User: Which surface of olivetolic acid cyclase, from Cannabis sativa, does this antibody Fv cover?
Target: MAVKHLIILKFKDEITEAQKEEFFKTYVNLVNIIPAMKDVYWGKDVTQKNKEEGYTHIVEVTFESVETIQDYIIHPAHVGFGDVYRSFWEKLLIFDYTPRK
Starting Fv: VH: EVQLQESGPSLVKPSQTLSLTCSVTGDSITNRRWSWIRKFPGNKLEYMGYITSEGLTAYHPSLKSRISITRDTSKNQHYLQLSSVTTEDTATYYCANGDGDYWGEGTLVTVSA VL: DIVLTQSPATLSVTPGDSVSLSCRASQSIKQGLHWYQQKSHESPRLLIKYASESISGIPSRFSGSGSGTDFTLSINSVETEDFGMYFCQQLYTSATTFGGGTKLEIK

The two are predicted to dock like this:
């Protein structure tokens, strides 16, 4: 069963637009390194209906199953990404779901 | 600057447990992933395993039954234990940070009766 | 396990030559490949990450290319300090592996 992994995030105030671009470019490139990752998209909140919550950006990754998310979590490239970039975000909201119609 | 140094015995008998220490200066071991790698006679490298910034471990499947990587954050050290050694475990053992930007000097461990 | 085959096993060159070292993977690893240098009596040094990404502090004469199964480390104008062993490592799977190495030596 395919699973969508959503990451909704707020960057710390000191993080520049160039640093945000580096963050997403580096994250998206993980699809070329980590076998479990399929289809990566990201974007900025365009309607800002929940502006007071502070979240500004979303990432969406497709996995073949919940089990392959565990392979991604421990993968050296994902761990290395976290080691470099966890200081960029103030908070994250993570939601994993199986799409239904 | 980050510096790593391995320490431990240079000679271990077959069937014993090999125990090595990696001492880290210039960074906290809770900030990144730390790895153990070994180099066999004949220039073959083997990635043994790592411990993450959160303390999770991952091991090469061929070693999983014999290997343990642990840490002491108060001493800023991480440790390798390899049980039931044989002469095939004779190698130079290295500790390294995450992507391998910094390596220790390596320590030769000989397994011999 | 993913097998990495490095060729040639030994490459003899004169300082100033430009050379290419090959690493071939037994299956596609996309861009999940690192290159290391190890000189005699020294620890390995990371040269290139993820097939082609440069590393701060590594001379620009080193470059990496390739994707999938075929990867190349290029050294423009070899210097005397470059002689030693070169290893590739795949990080595509969590059971990461190294190639057997290429020895770069003076002719």
């Amino acid at each position: 069963m395919a699973v969508k992994h959503l990451i909704i995030l707020k960057f710390k105030d000191e993080i520049t637009e160039a640093q945000k671009e580096e963050f997403f470019k580096t994250y998206v490139n993980l699809v070329n390194i980590i076998p479990a990752m399929k289809d990566v998209y990201w974007g900025k909140d365009v309607t800002q209906k929940n502006k007071e919550e502070g979240y500004t950006h979303i990432v969406e990754v497709t996995f073949e199953s919940v089990e392959t998310i565990q392979d991604y979590i421990i993968h050296p490239a994902h761990v290395g990404f976290g080691d470099v970039y966890r200081s960029f975000w103030e908070k994250l909201l993570i939601f994993d779901y199986t799409p239904r119609k | 600057e980050v510096q790593l140094q391995e320490s431990g015995p240079s000679l271990v008998k077959p069937s014993q447990t090999l125990s090595l220490t990696c001492s880290v200066t210039g960074d906290s071991i809770t900030n990144r992933r730390w790895s153990w790698i070994r180099k066999f006679p004949g220039n073959k490298l083997e990635y043994m395993g790592y411990i993450t910034s959160e303390g999770l471990t991952a091991y090469h499947p061929s070693l999983k039954s014999r290997i343990s990587i642990t840490r002491d954050t108060s001493k800023n050290q991480h440790y390798l234990q390899l049980s039931s050694v044989t002469t095939e475990d004779t190698a130079t053992y290295y500790c390294a940070n995450g992507d391998g930007d910094y390596w220790g000097e390596g320590t030769l461990v000989t397994v011999s009766a | 396990d993913i097998v990495l085959t490095q060729s040639p096993a030994t490459l003899s060159v004169t300082p100033g030559d430009s050379v290419s070292l090959s690493c071939r993977a037994s299956q596609s690893i996309k861009q999940g490949l690192h290159w290391y240098q190890q000189k005699s009596h020294e620890s390995p040094r990371l040269l290139i990450k993820y097939a082609s990404e440069s590393i701060s502090g590594i001379p620009s004469r080193f470059s990496g290319s390739g994707s999938g199964t075929d990867f190349t480390l290029s050294i423009n104008s070899v210097e005397t300090e470059d002689f030693g062993m070169y290893f590739c490592q795949q990080l595509y799977t969590s059971a990461t592996t190294f190639g057997g190495g290429t020895k770069l030596e003076i002719k």

Advisor: It covers two largely helical stretches of the target, around N32 to P35 and I74 to R86. The light chain (LC) meets the first and reaches H75 and A77, while the heavy chain (HC) lies along the second. Numbering is sequential along each chain. Every structure and binding effect here is computed, not measured. Each mutant is built on and compared with the incumbent, the best design so far.

User: HC Y50 hydrogen-bonds to the target's I74 backbone and rests on P76, while LC S94 grazes H75 and P76. Estimate whether HC Y50I with LC S94T improves, impairs, or maintains binding.

Advisor: Likely impairs, severely, and no reliable pose emerges. Isoleucine cannot make the tyrosine's hydrogen bond, a plausible cause, though the substitutions aren't separated.

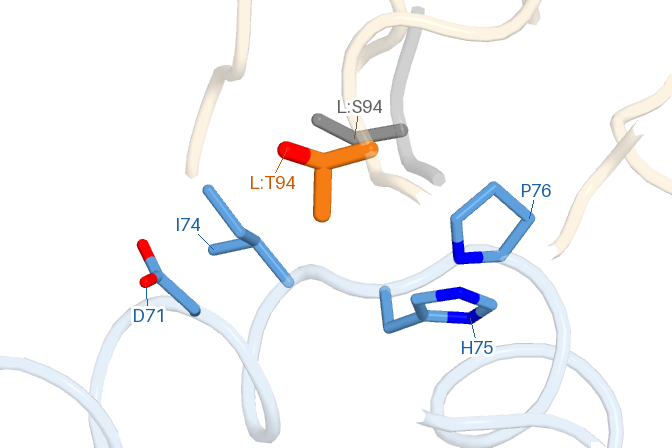
LC S94T near target I74, H75 and P76, with the old side chain gray, the new one orange and target residues blue. Only one of the repeated predictions is pictured each time, with dashes for its possible hydrogen bonds; the discussion ignores those that don't recur across predictions.

User: HC R32 packs against target D83, HC S53 hydrogen-bonds to it, and LC I29 brushes target N32. Is it true that HC R32N/S53T with LC I29A would leave binding unaffected?

Advisor: No, predicted binding drops sharply, and the pose is uncertain. Removing a positive charge beside the acidic D83 while altering its hydrogen-bond partner may be responsible.

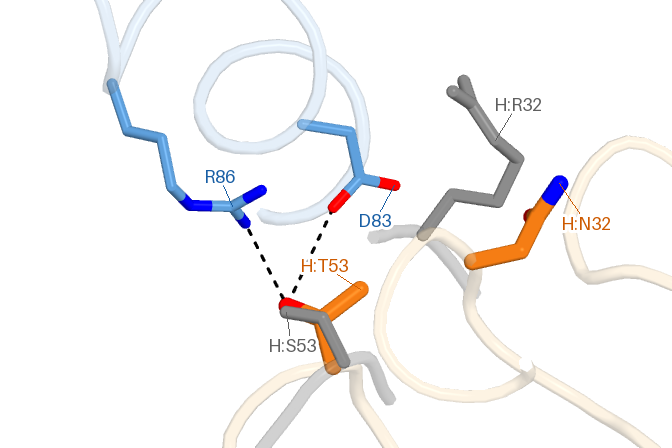
HC R32N/S53T beside target D83 and R86.

User: LC Y92 lies against target I33 and P35, and its backbone hydrogen-bonds to H75. Is LC Y92F something I'd regret ordering?

Advisor: Probably; modelled binding gets worse, with no dependable pose. Phenylalanine keeps the ring and backbone, so the known contacts don't explain why the hydroxyl matters.

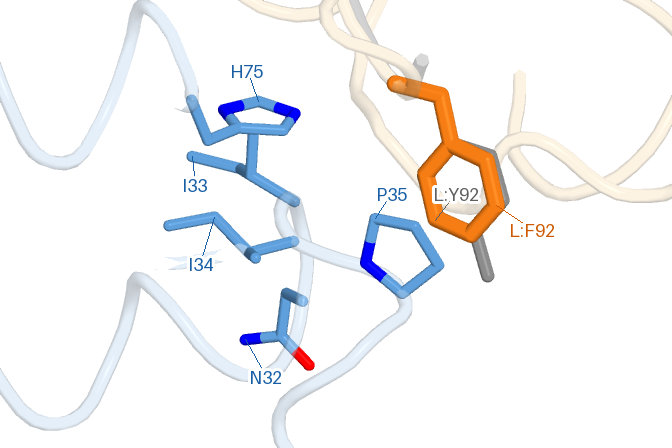
LC Y92F near target I33, P35 and H75.

User: LC Y50 packs against target I33 and A77, and LC I29 only skims N32. What's the effect of LC I29L/Y50D?

Advisor: Negative, strongly so in the prediction, and the Fv has no convincing placement. Aspartate would put a charge against two nonpolar side chains, though the leucine may contribute.

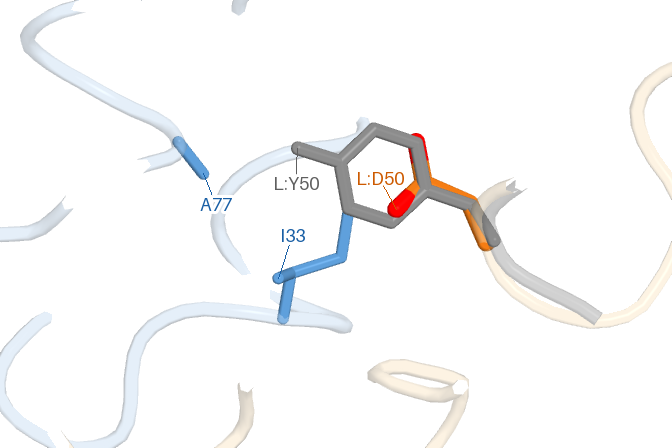
LC Y50D beside target I33 and A77.

User: HC N31 hydrogen-bonds through its backbone to target R86, LC K30 leans on N32, and LC Y92 contacts I33, P35 and H75. How would you estimate HC N31H with LC K30H/Y92F?

Advisor: It likely impairs binding greatly, leaving the pose unresolved. LC Y92F is already unfavorable alone, and the histidines may add to the damage.

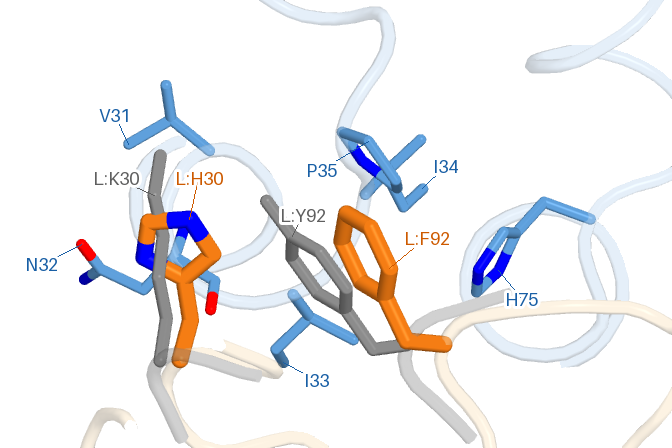
LC K30H/Y92F near target N32, I33 and P35, overlaid on the incumbent's pose.

User: LC E53 just reaches target N29, with LC K30 on N32 and LC Y92 on I33 and P35. Would LC K30S/E53H/Y92M leave binding unaffected?

Advisor: No, computed binding falls steeply, without a trustworthy pose. Shortening the lysine and removing the aromatic ring plausibly weakens the hold on the target's N32 to P35 stretch.

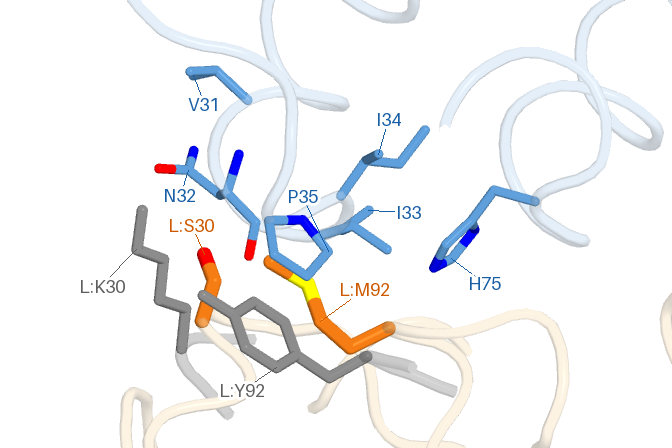
LC K30S/Y92M near target N32, I33 and P35, overlaid on the incumbent's pose.

User: HC R33 lies across target P76 and V79, with its backbone hydrogen-bonded to D83. Would I regret ordering HC R33Y?

Advisor: No, it improves predicted binding and becomes the incumbent. Tyrosine keeps those contacts and also covers target G80. Glycine leaves a flat patch on the helix, and a ring probably suits this nonpolar surface better than a flexible, charged arginine.

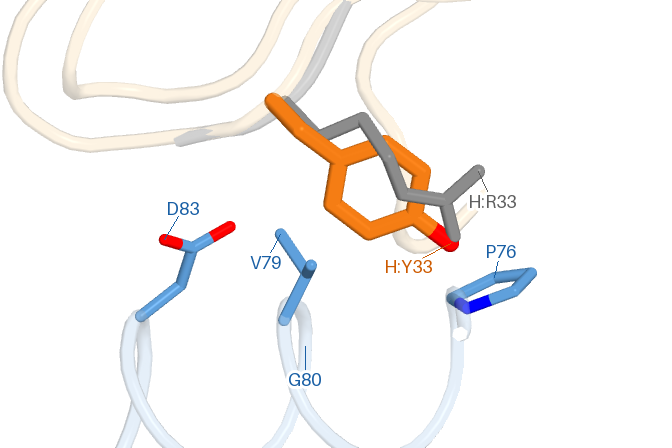
HC R33Y against target P76, V79, G80 and D83.

User: LC G32 has no consistent target contact, and LC E53 grazes target N29. What's the effect of LC G32A/E53Q?

Advisor: Positive, by prediction, so both are carried forward. The alanine lightly touches target N32 and I33, and the glutamine brushes I33 as well as N29. An added methyl and a removed charge could each suit the hydrophobic I33.

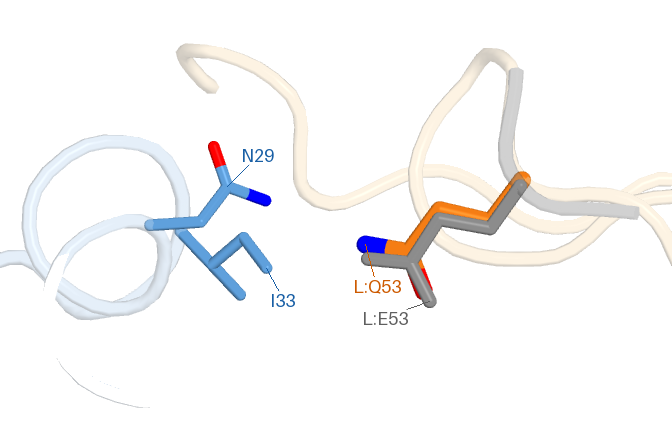
LC E53Q near target N29 and I33.

User: HC Y33 now covers target P76, V79 and G80, while LC Y50 covers I33 and A77. Estimate the effect of HC Y33Q with LC Y50L.

Advisor: It likely impairs binding badly. The glutamine gains a hydrogen bond to the target's P76 backbone but leaves G80, and the leucine keeps I33 but loses A77. Giving up both rings seems to cost more than the new bond returns.

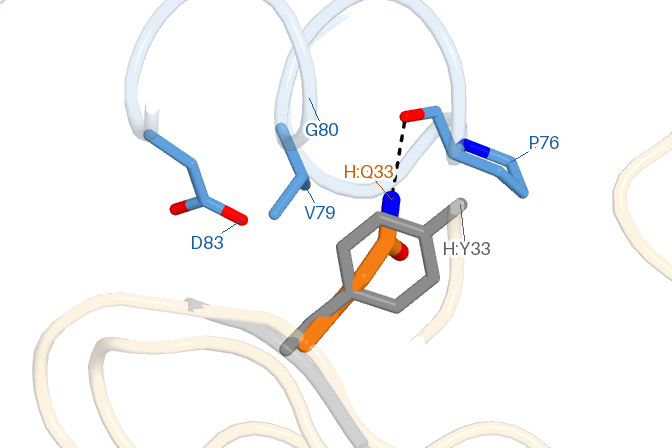
HC Y33Q beside target P76, V79, G80 and D83.

User: HC R32 packs against target D83, HC S53 now only skims D83 and R86, and LC Y50 rests on I33 and A77. Is binding unaffected by HC R32K/S53K with LC Y50F?

Advisor: No, it is expected to drop. HC K53 forms a salt bridge with target D83 and a hydrogen bond to the G82 backbone, and LC F50 keeps the tyrosine's contacts. However, HC K32 hardly reaches D83, and HC N31 loses its bond to R86. Those losses may outweigh the salt bridge.

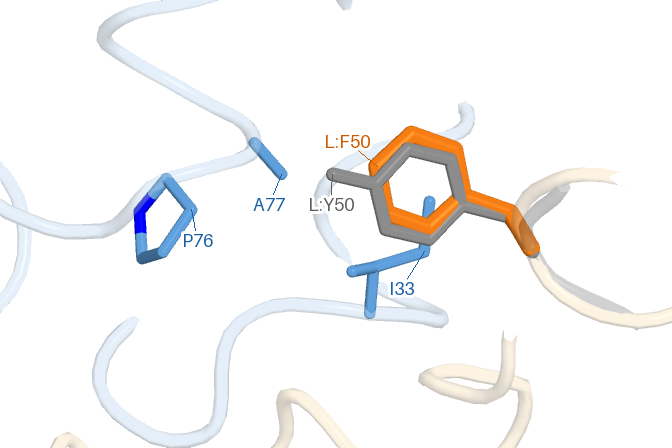
LC Y50F against target I33, P76 and A77.

User: Is HC Y33F, at the ring covering target P76, V79 and G80, something I'd regret ordering?

Advisor: Not really; predicted binding is about the same, and the incumbent stays. Phenylalanine covers the same residues and keeps the backbone bond to D83, suggesting that the hydroxyl adds little.

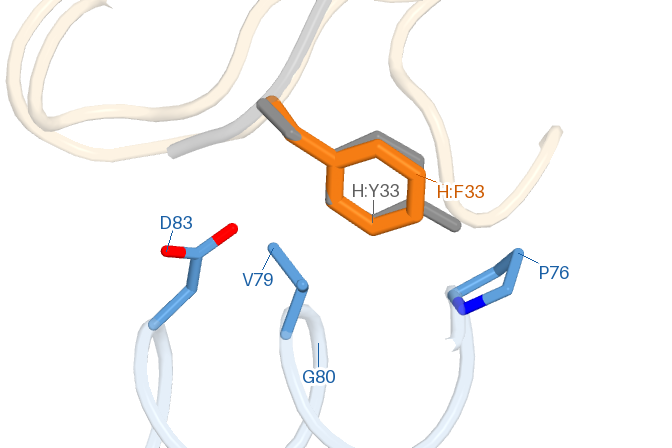
HC Y33F against target P76, V79, G80 and D83.

User: LC A32 lightly touches target N32 and I33. What's the effect of LC A32F?

Advisor: Negative, and heavily so in the model, which yields no credible pose. The space that accepts a methyl is probably too tight for a phenyl ring.

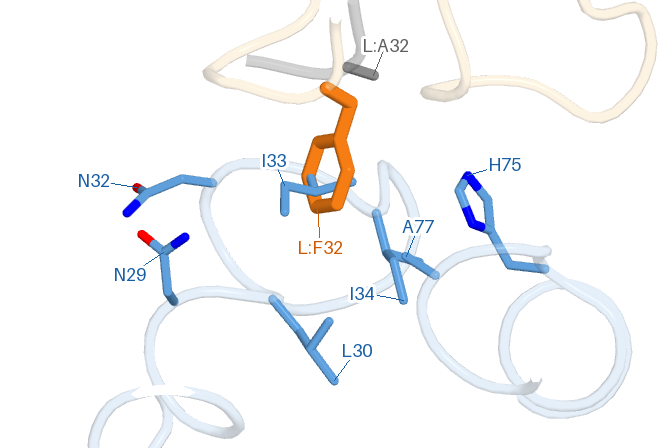
LC A32F near target N32, I33 and H75, overlaid on the incumbent's pose.

User: HC Y33 covers target P76, V79 and G80, HC S53 skims D83 and R86, and LC A32 skims N32 and I33. What's your estimate for HC Y33F/S53L with LC A32S?

Advisor: It likely impairs binding greatly. The leucine packs against target R86 and the serine hydrogen-bonds to the I33 backbone, but the phenylalanine slips off P76. Since HC Y33F alone is neutral, suspicion falls on the other two, perhaps a bulky nonpolar group amid charged residues.

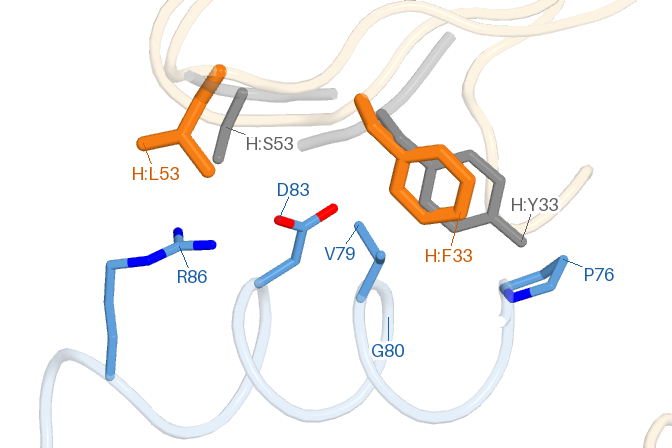
HC Y33F/S53L along target V79, G80, D83 and R86.

User: HC R32 sits against target D83. LC K30 and Q31 both pack against target N32, and hydrogen-bond to the V31 and N32 backbones respectively. Would HC R32H with LC K30E/Q31I leave binding unaffected?

Advisor: No, modelled binding drops. The isoleucine keeps the backbone-to-backbone bond and adds target I33, but the histidine only grazes D83 and R86, and the glutamate loses the V31 bond. Unlike lysine, glutamate cannot donate to a backbone carbonyl, which may explain part of the decline.

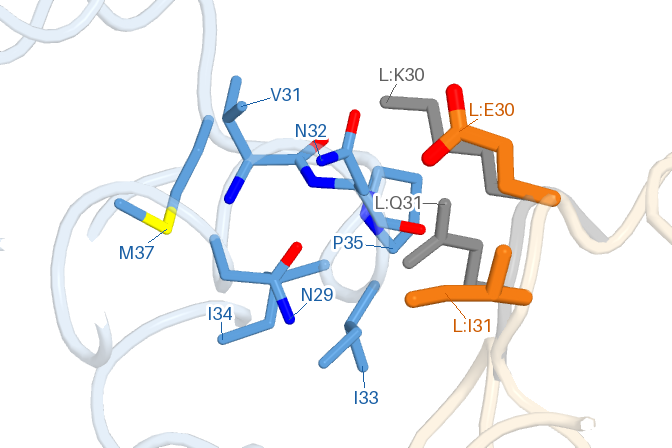
LC K30E/Q31I near target V31, N32 and I33.

User: HC Y33 covers target P76, V79 and G80, HC Y50 holds I74 and P76, and LC Y50 covers I33 and A77. Would I regret ordering HC Y33H/Y50N with LC Y50D?

Advisor: Probably; computed binding gets much worse. The histidine preserves its position's contacts, but the asparagine makes no lasting contact and the aspartate loses target A77. Both short polar side chains seem unable to replace the rings' reach.

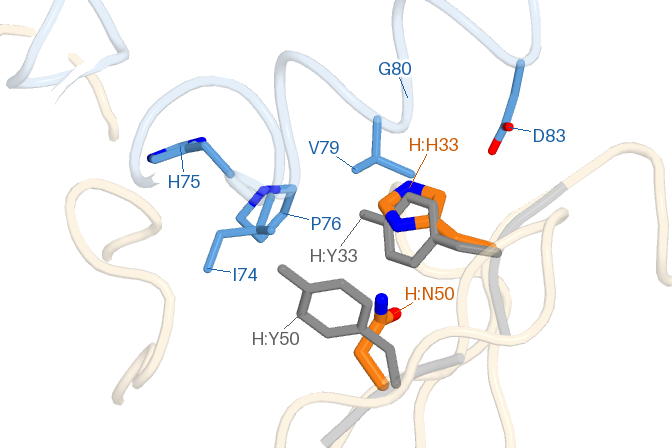
HC Y33H/Y50N near target I74, P76, V79 and G80.

User: And, HC Y33Q alone, replacing the ring over target P76, V79 and G80?

Advisor: Negative, the prediction says. Glutamine again bonds to the target's P76 backbone and uncovers G80, supporting the value of a ring here. The drop is milder than with LC Y50L included, so that leucine probably carries its own cost.

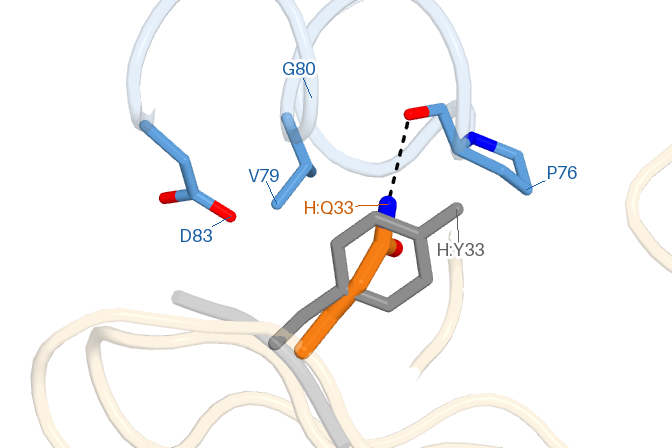
HC Y33Q near target P76, V79, G80 and D83.

User: HC A58 and LC S94 have no steady contacts in the incumbent, and LC Y50 rests on target I33 and A77. Estimate the effect of HC A58V with LC Y50W/S94T.

Advisor: It likely improves binding, and this mutant becomes the incumbent. Tryptophan spans target I33, H75, P76 and A77, the valine packs against I74, and the threonine brushes I74. LC K30 also gains packing against I33 and a bond to the I34 backbone. Broader nonpolar coverage is a plausible reason, though no single substitution can take the credit.

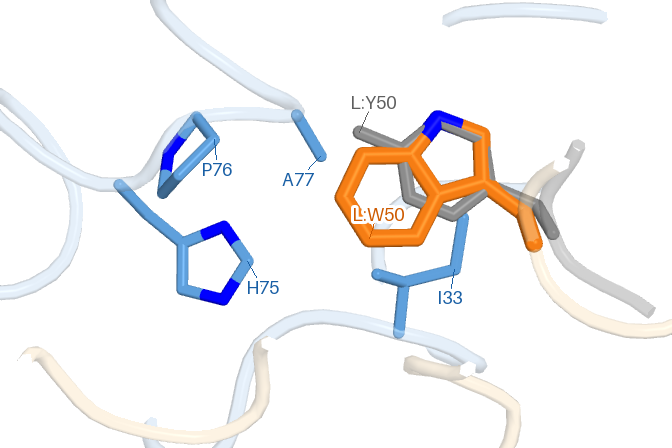
LC Y50W against target I33, H75, P76 and A77.

User: HC N31 hydrogen-bonds through its backbone to target R86. Is it true that HC N31Y would leave binding unaffected?

Advisor: Yes, essentially unaffected in the prediction, so the incumbent stays. The tyrosine only skims target D83 and R86, and the backbone bond is no longer seen, suggesting that this position contributes little.

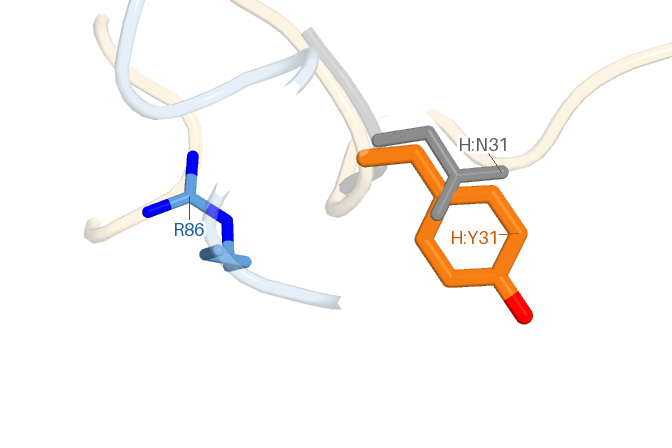
HC N31Y beside target R86.

User: Which design comes out best overall?

Advisor: The one carrying HC R33Y/A58V and LC G32A/Y50W/E53Q/S94T. Its predicted binding is far better than the start's, with a confidently modelled interface.
Final Fv: VH: EVQLQESGPSLVKPSQTLSLTCSVTGDSITNRYWSWIRKFPGNKLEYMGYITSEGLTVYHPSLKSRISITRDTSKNQHYLQLSSVTTEDTATYYCANGDGDYWGEGTLVTVSA VL: DIVLTQSPATLSVTPGDSVSLSCRASQSIKQALHWYQQKSHESPRLLIKWASQSISGIPSRFSGSGSGTDFTLSINSVETEDFGMYFCQQLYTTATTFGGGTKLEIK

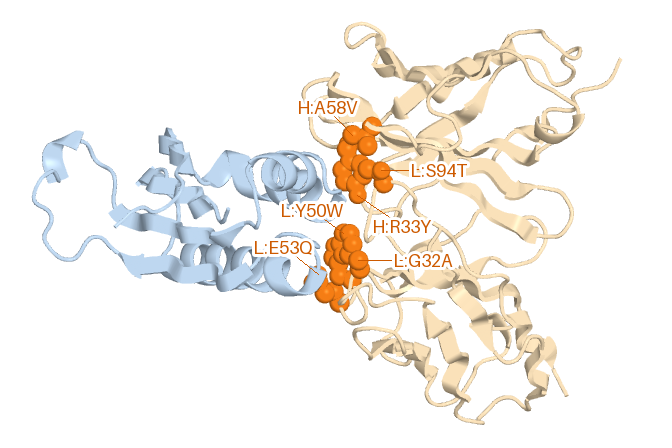
The whole final complex, with the target pale blue, the binder pale orange and side chains that differ from the start as orange spheres.

User: What does this target want from a binder?

Advisor: The predictions favor aromatic rings over its nonpolar patches: tyrosine or phenylalanine at HC 33 for target P76, V79 and G80, and tyrosine at LC 92 for P35. The best design also has tyrosine at HC 50 bonding to the target's I74 backbone, valine at HC 58 against I74, and tryptophan at LC 50 bridging I33 and A77.

Polar contacts flank these rings. The favored design keeps HC R32 and the small HC S53 beside target D83, and LC K30 bonding to the V31 and I34 backbones, although these positions only ever change alongside others.

The predictions disfavor a bulky ring at LC 32, glutamine at HC 33 and phenylalanine at LC 92. Mutants with a nonaromatic residue at position 50 of either chain also fare poorly, and an added hydrogen bond or salt bridge does not reliably make up for lost packing.